Student: The target is a nuclear transport factor 2 family protein from Ilumatobacter: MSDPAIEVALAYLRALGGDDPDAVADLVSVDFRNEHHAELGSGCVGQDEYRRRLPGFFATFPNRRYEVTETAVGALVGPHADGSERVEVIVRYRFGADADDVRIDIPGVMWISVEHGAVVRRLDTWDSLTYLRQTGQDPTA

The starting minibinder is: SSLSYQLTAIRLRMVELKEQVNFKGGSYDKEGIIDGYNLLLKVLKELRKKYKDPEDRKAIDEAIKLNISTKKKVKERMKEIEEAEEDEDDD

In silico complex, binder last:
Amino acid sequence: MSDPAIEVALAYLRALGGDDPDAVADLVSVDFRNEHHAELGSGCVGQDEYRRRLPGFFATFPNRRYEVTETAVGALVGPHADGSERVEVIVRYRFGADADDVRIDIPGVMWISVEHGAVVRRLDTWDSLTYLRQTGQDPTA
Amino acid sequence: SSLSYQLTAIRLRMVELKEQVNFKGGSYDKEGIIDGYNLLLKVLKELRKKYKDPEDRKAIDEAIKLNISTKKKVKERMKEIEEAEEDEDDD
């Protein structure tokens, strides 16, 4: 039996790879924080703003697939811990999608924080140069 | 702790119920799914009576709102499927 927080994170990734943007937004909390450590990525604050942005993401990347390779679960420790019931889930993934006339396949890591059955924060880390190279936009060429 | 675990189980169950309807071409237990949402709402309302802390009640209220809106979306999806199946029947 897997940790329930892992199950929430996996449901969230399944929804991201599906065809219903509202299903993704329904899995995050009202005060959700969407964070990125990627130069070409952008974040937002709030479930409402995230819900508004999801159709654009779906349109930009048709035929999305998140292949999860590893998961880990834990809690914040040290000076930043606040004693919350939040569970931290780390997901290693490969993101596959169509991007114009090519198929991309980009490895990444998500740090997904779960509390009360909702995703309260997501930090998504992936390499923008890998994306640019796969789509023929390599600025170093 | 106990509330976060219970809300997690409840919200995951709502996802499972919704996913049963999204299976294209398969049959699903319409009454069982609707009864599932109704039962979860009763459980959430009982949790709201038990937990008095404002942050706990906020989390429970978010789950209640989600239960109600998701049940509505699921019922509309069921109607769409039933109408599509009627159009595909051969006489």
């Amino acid at each position: 039996m897997s940790d329930p927080a892992i199950e929430v994170a996996l449901a969230y990734l399944r929804a991201l790879g599906g065809d219903d943007p509202d299903a993704v937004a329904d899995l995050v909390s009202v005060d959700f924080r969407n964070e990125h450590h990627a130069e070409l990525g952008s974040g937002c604050v709030g479930q409402d703003e995230y819900r508004r942005r999801l159709p654009g993401f779906f349109a930009t990347f048709p035929n999305r697939r998140y292949e999860v390779t590893e998961t880990a679960v834990g809690a914040l420790v040290g000076p930043h811990a606040d004693g919350s019931e939040r569970v931290e889930v780390i997901v290693r993934y490969r993101f596959g999608a169509d991007a114009d006339d090519v198929r991309i396949d980009i490895p990444g890591v998500m740090w997904i924080s779960v509390e009360h059955g909702a995703v309260v924060r997501r930090l998504d880390t992936w390499d923008s140069l890998t994306y640019l190279r796969q789509t023929g936009q390599d600025p170093t060429a | 702790s106990s509330l976060s675990y219970q809300l997690t189980a409840i919200r995951l169950r709502m996802v499972e119920l919704k996913e049963q309807v999204n299976f294209k071409g398969g049959s699903y237990d319409k009454e069982g799914i609707i009864d599932g949402y109704n039962l979860l709402l009763k459980v959430l309302k009982e949790l709201r009576k038990k937990y008095k802390d404002p942050e706990d009640r906020k989390a429970i209220d978010e789950a209640i709102k989600l239960n109600i809106s998701t049940k509505k979306k699921v019922k509309e999806r069921m109607k769409e499927i039933e109408e599509a199946e009627e159009d595909e029947d051969d006489d």

Tutor: All structures and effects on binding here are computed estimates, not measurements.

Student: How does a candidate with L7S/T8I/R11N in the binder's first helix fare?

Tutor: Computed binding goes down sharply. Originally, L7 rests against target H116, T8 touches target P4 and hydrogen-bonds to the G117 backbone, and R11 bonds to the target's D26 backbone. The candidate has no reliable pose, and the three effects can't be separated.

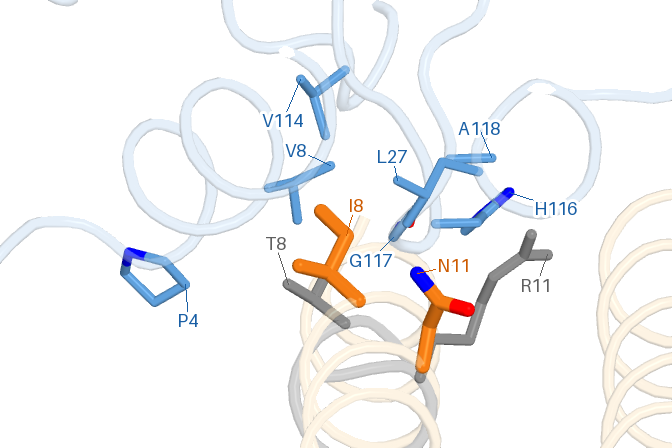
R11N/T8I on the earlier pose near target P4, G117 and A118, with old side chains gray, new ones orange and target residues blue. Here and below, any dashes link polar atoms that lie close in one sampled model; the discussion ignores those that don't recur across predictions.

Student: What about S4L/E62F/L66H?

Tutor: It is strongly disfavored by the calculation. S4, early in helix 1, hydrogen-bonds to the target's H116 backbone, while E62 and L66 in helix 3 touch target V30 and D26. Added bulk may fit poorly, but no dependable structure shows this.

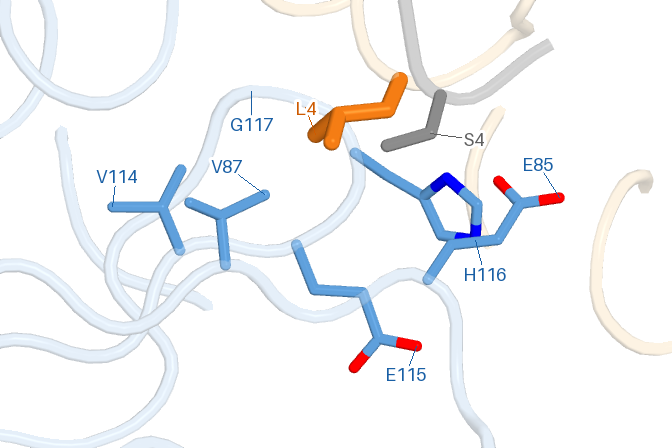
S4L beside target E85 and H116.

Student: And R11N alone?

Tutor: That is expected to reduce affinity greatly. Arginine reaches the target's D26 backbone while lying against G117 and A118. Asparagine is probably too short to do both, and the binder's placement becomes uncertain.

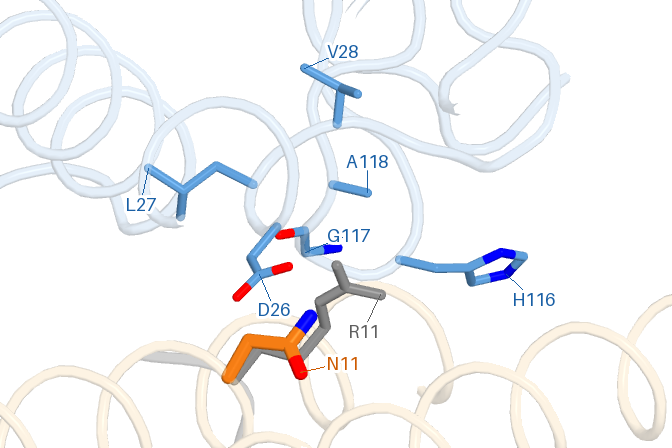
R11N on the earlier pose, near target D26, G117 and A118.

Student: What does E19H do, farther along helix 1?

Tutor: It badly underperforms in silico, with no clear docking position. E19 forms a salt bridge with target R14, which a mostly neutral histidine presumably cannot replace.

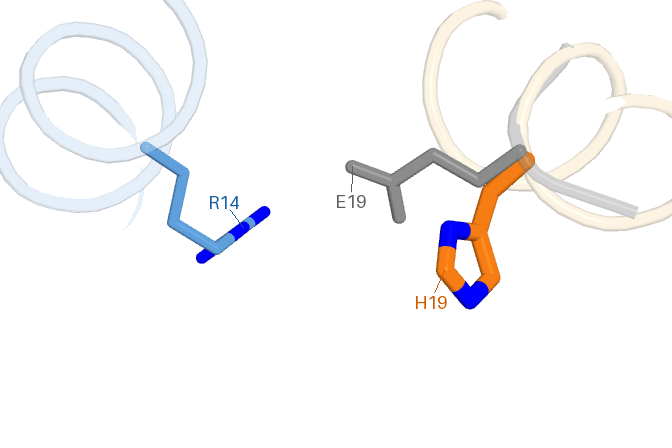
E19H on the earlier pose, facing target R14.

Student: How about L7S by itself?

Tutor: Computed binding falls steeply, and the pose is unresolved. Leucine offers target H116 a nonpolar surface that small, polar serine probably cannot supply.

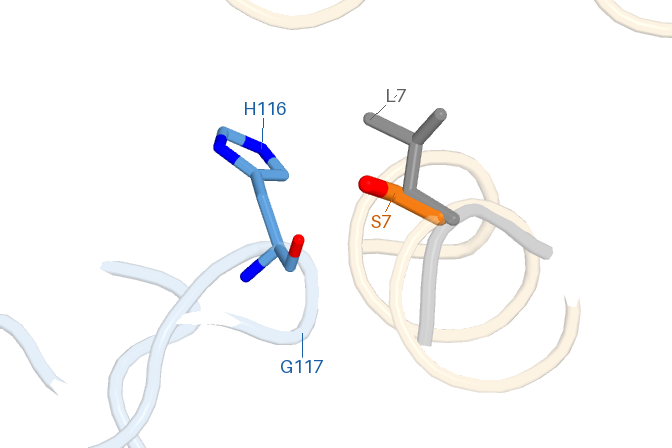
L7S on the earlier pose, beside target H116 and G117.

Student: And R11D?

Tutor: This is expected to be a much weaker binder, and it finds no convincing pose. Aspartate lacks arginine's reach and would bring negative charge toward target D26, so both length and charge may count.

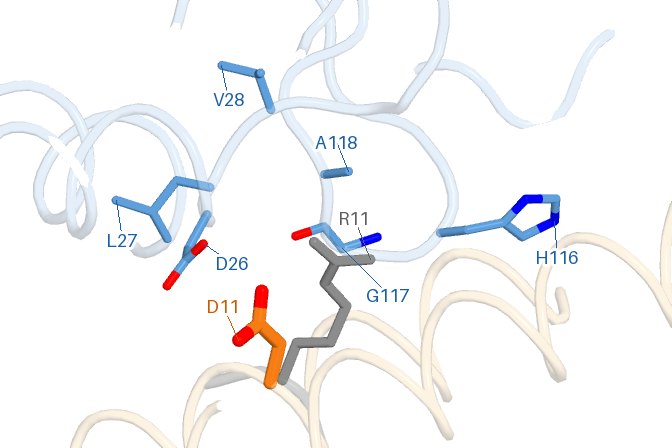
R11D on the earlier pose, near target D26 and A118.

Student: What happens with L7F/E19D/E62Q?

Tutor: The calculation heavily disfavors it. The original residues meet target H116, R14 and V30, respectively. Phenylalanine may crowd the histidine, or aspartate may fall short of the arginine, but without a trustworthy pose these are guesses.

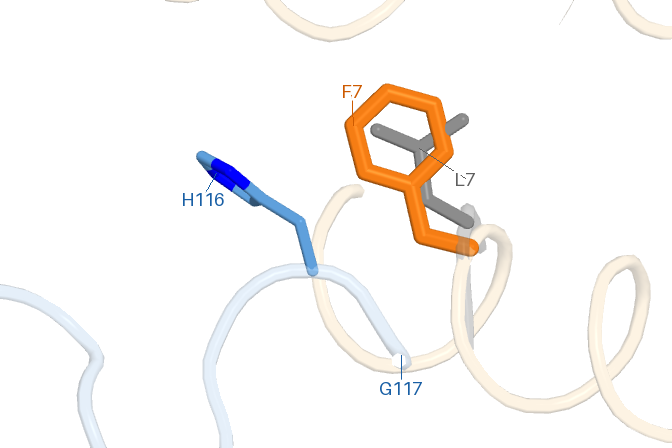
L7F beside target H116 and G117.

Student: And L66I, in helix 3?

Tutor: Computed binding goes down. Leucine and isoleucine both touch target D26, so the contacts don't explain the loss.

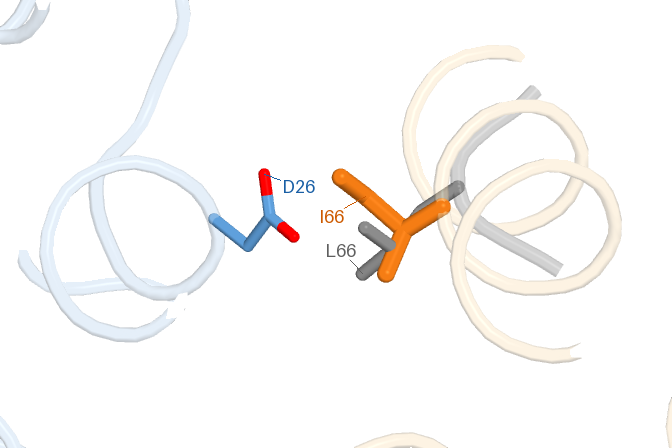
L66I next to target D26.

Student: What about K18R, in helix 1?

Tutor: It is expected to enhance affinity, and this candidate becomes the working design. Lysine pairs with target D20 alone, whereas arginine forms salt bridges with D20, D22 and D26 and leans on A23. Its broad charged group seems to suit this acidic cluster. Binder K73 also gains a bridge to target D22, although binder R11 loses its backbone bond, K58 its bridge to target D31, and E62 its contact with target V30.

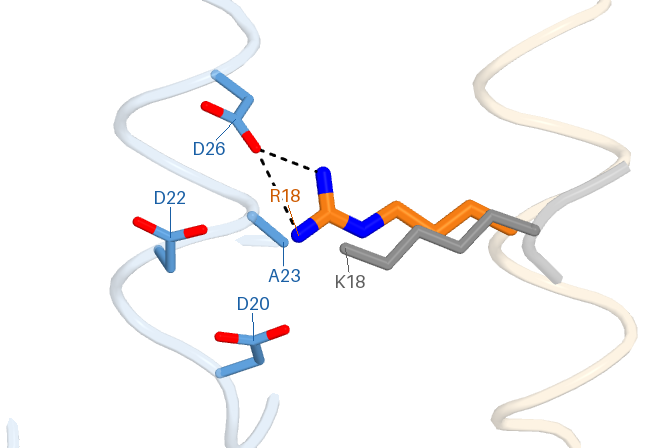
K18R among target D20, D22, A23 and D26.

Student: How does R18K/L66N/K73R compare?

Tutor: It underperforms the working design in silico. N66 trades packing against target D26 for a hydrogen bond to its backbone, and R73, also in helix 3, keeps the D26 salt bridge but loses the one to D22. Binder position 18 gives up its bridges to both, a plausible cause, though not isolated here.

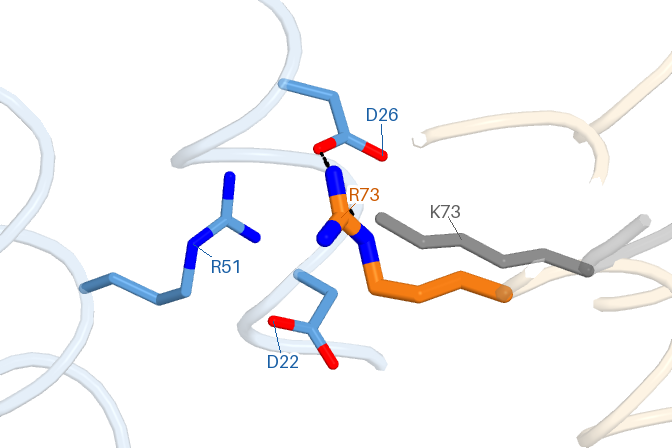
K73R near target D22, D26 and R51.

Student: And T70R, in helix 3?

Tutor: That is expected to reduce affinity. Threonine only grazes target D26, while arginine bridges to D20 and D26 and bonds to the D22 backbone. But binder R18 loses its bridges to D22 and D26, suggesting that the two arginines compete for one patch.

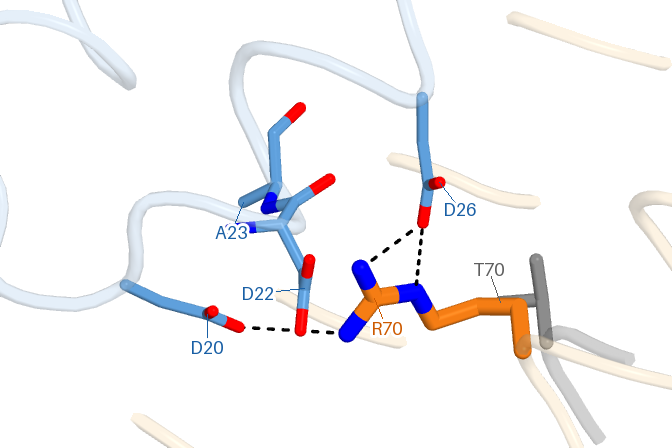
T70R among target D20, D22 and D26.

Student: What comes of T8S/R11Q/E19W?

Tutor: Computed binding drops a long way, leaving no credible pose. Tryptophan cannot keep the salt bridge with target R14, and glutamine may not match arginine's fit against target G117 and A118. The serine's share is unknown from this candidate.

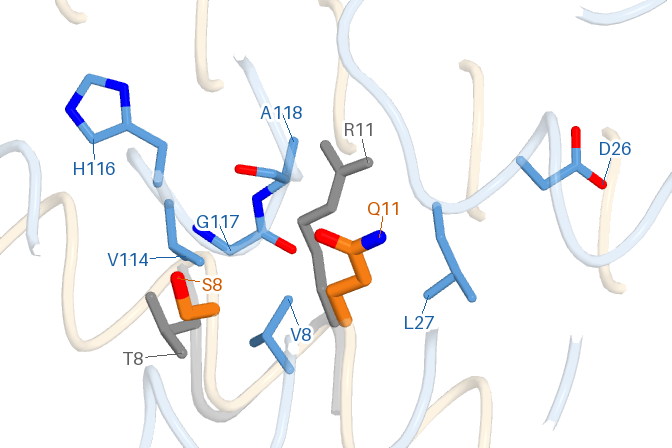
T8S/R11Q on the earlier pose, near target D26, G117 and A118.

Student: And R11L?

Tutor: It is strongly disfavored by the calculation, with the placement again uncertain. In the working design R11 simply lies against target G117 and A118, yet a nonpolar substitute does not serve. Taken with asparagine and aspartate, this suggests a need for arginine's length, positive charge or both.

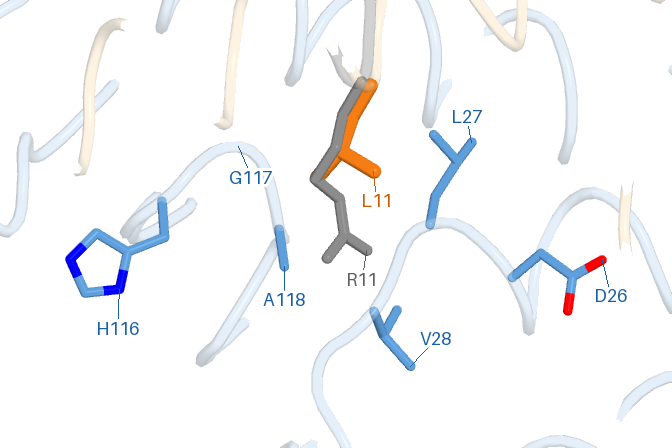
R11L on the earlier pose, near target L27, G117 and A118.

Student: What about T8S alone?

Tutor: Computed binding goes up, and the mutation joins the working design. Serine keeps the contact with target P4 and the bond to the G117 backbone, and also touches A5. Binder R11 now bonds to that backbone too, while binder A9 and V15 meet target P4 and L27. Dropping threonine's methyl group may let the helix settle closer.

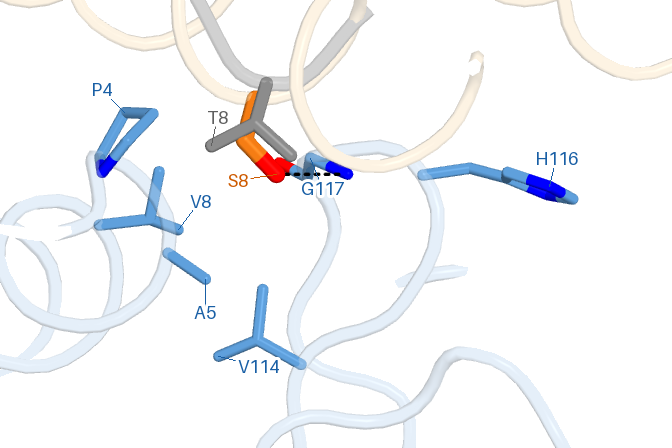
T8S beside target P4, A5 and G117.

Student: How does A9K/L66N/K73R do?

Tutor: It outperforms the working design in silico, and all three mutations carry forward. K9 touches target P4 as alanine does, N66 bonds to the target's D26 backbone, and R73 bridges to D26 while resting against D22 and R51. Target D22 loses its salt bridges to binder positions 18 and 73, though R18 now bonds to its backbone. L66N/K73R also appears in the disfavored candidate with R18K, so the difference could lie in R18, S8 or K9. No single mutation can take the credit.

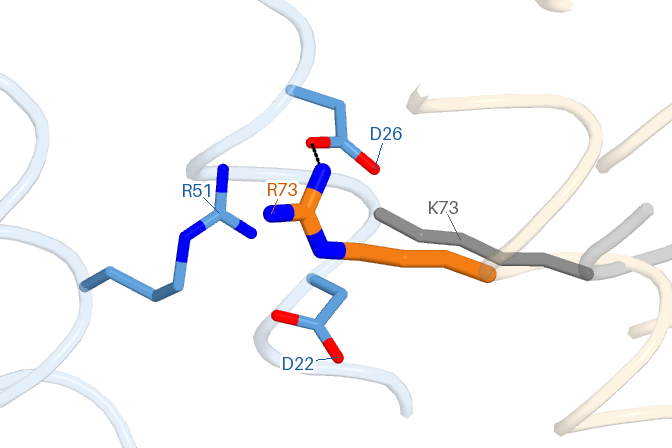
K73R alongside target D22, D26 and R51.

Student: And S4D?

Tutor: Computed binding is about the same, so S4 stays. Aspartate retains the bond to the target's H116 backbone. It loses the packing there and sits near negatively charged target E85, apparently at little net cost.

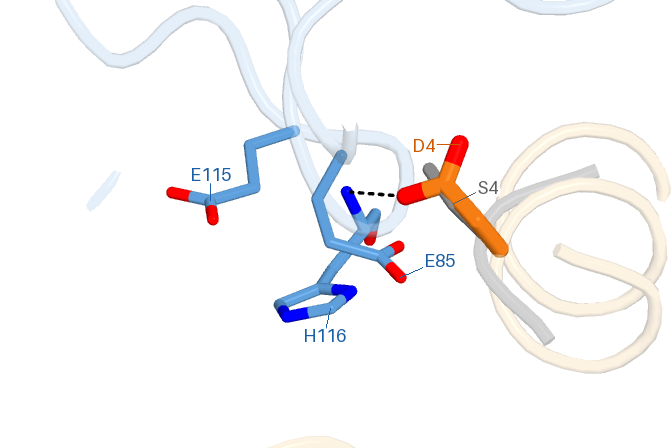
S4D near target E85 and H116.

Student: What does K9S do?

Tutor: Predicted affinity hardly moves, and K9 remains. Both residues touch target P4, so the lysine's charge and length seem dispensable.

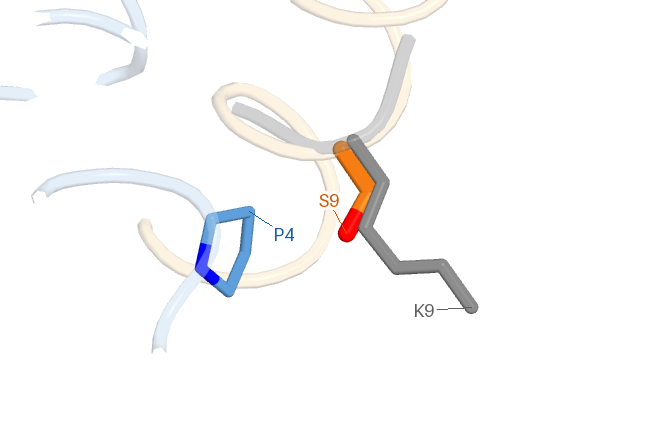
K9S next to target P4.

Student: And L12Y, in helix 1?

Tutor: It roughly ties in silico, so L12 is kept. Leucine covers target P4, E7 and V8, while tyrosine keeps only E7 of those and hydrogen-bonds to R14. Binder R11, V15 and F23 gain contacts, but R18 lets go of target D22. The gains and losses may cancel.

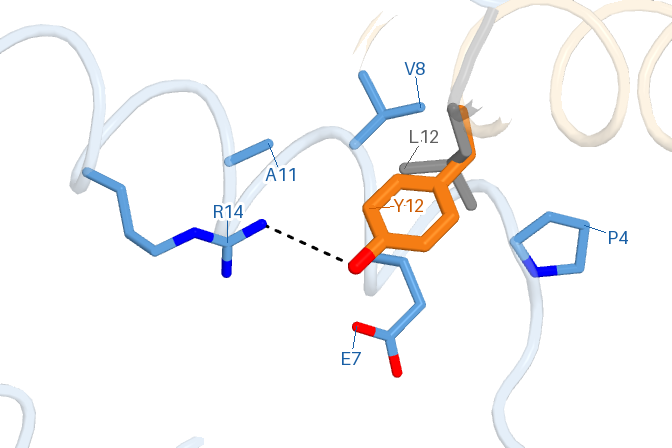
L12Y among target P4, E7, V8 and R14.

Student: Which design is best overall?

Tutor: The one with T8S/A9K/K18R/L66N/K73R, which has a confidently modelled interface and is expected to be a far stronger binder than the start: SSLSYQLSKIRLRMVELREQVNFKGGSYDKEGIIDGYNLLLKVLKELRKKYKDPEDRKAIDEAIKNNISTKKRVKERMKEIEEAEEDEDDD

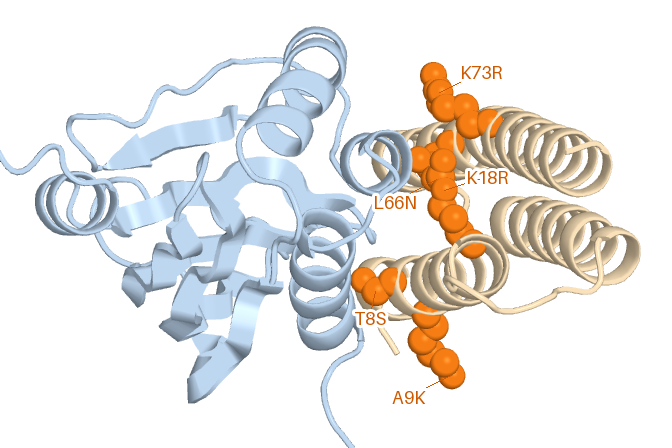
The final complex, with the target pale blue, the binder pale orange and mutated side chains as orange spheres.

Student: So what does this target want from a binder?

Tutor: The predictions favor a helix lying close along target P4, H116 and G117. It carries leucine at 7 against the histidine, a small serine at 8 bonding to the glycine's backbone, and arginine at 11 reaching the target backbone at D26 and G117. They also favor matched charges, with arginine at 18 for the target's D20, D22 and D26 cluster and glutamate at 19 for target R14. Binder N66, R73 and R77 meet the same acidic cluster from helix 3, though their separate contributions are untested.

Binder positions 4, 9 and 12 tolerate the single mutations tried. The calculations argue against shorter residues at 11, serine at 7, histidine at 19, isoleucine at 66, and an arginine at 70 that appears to take over R18's partners.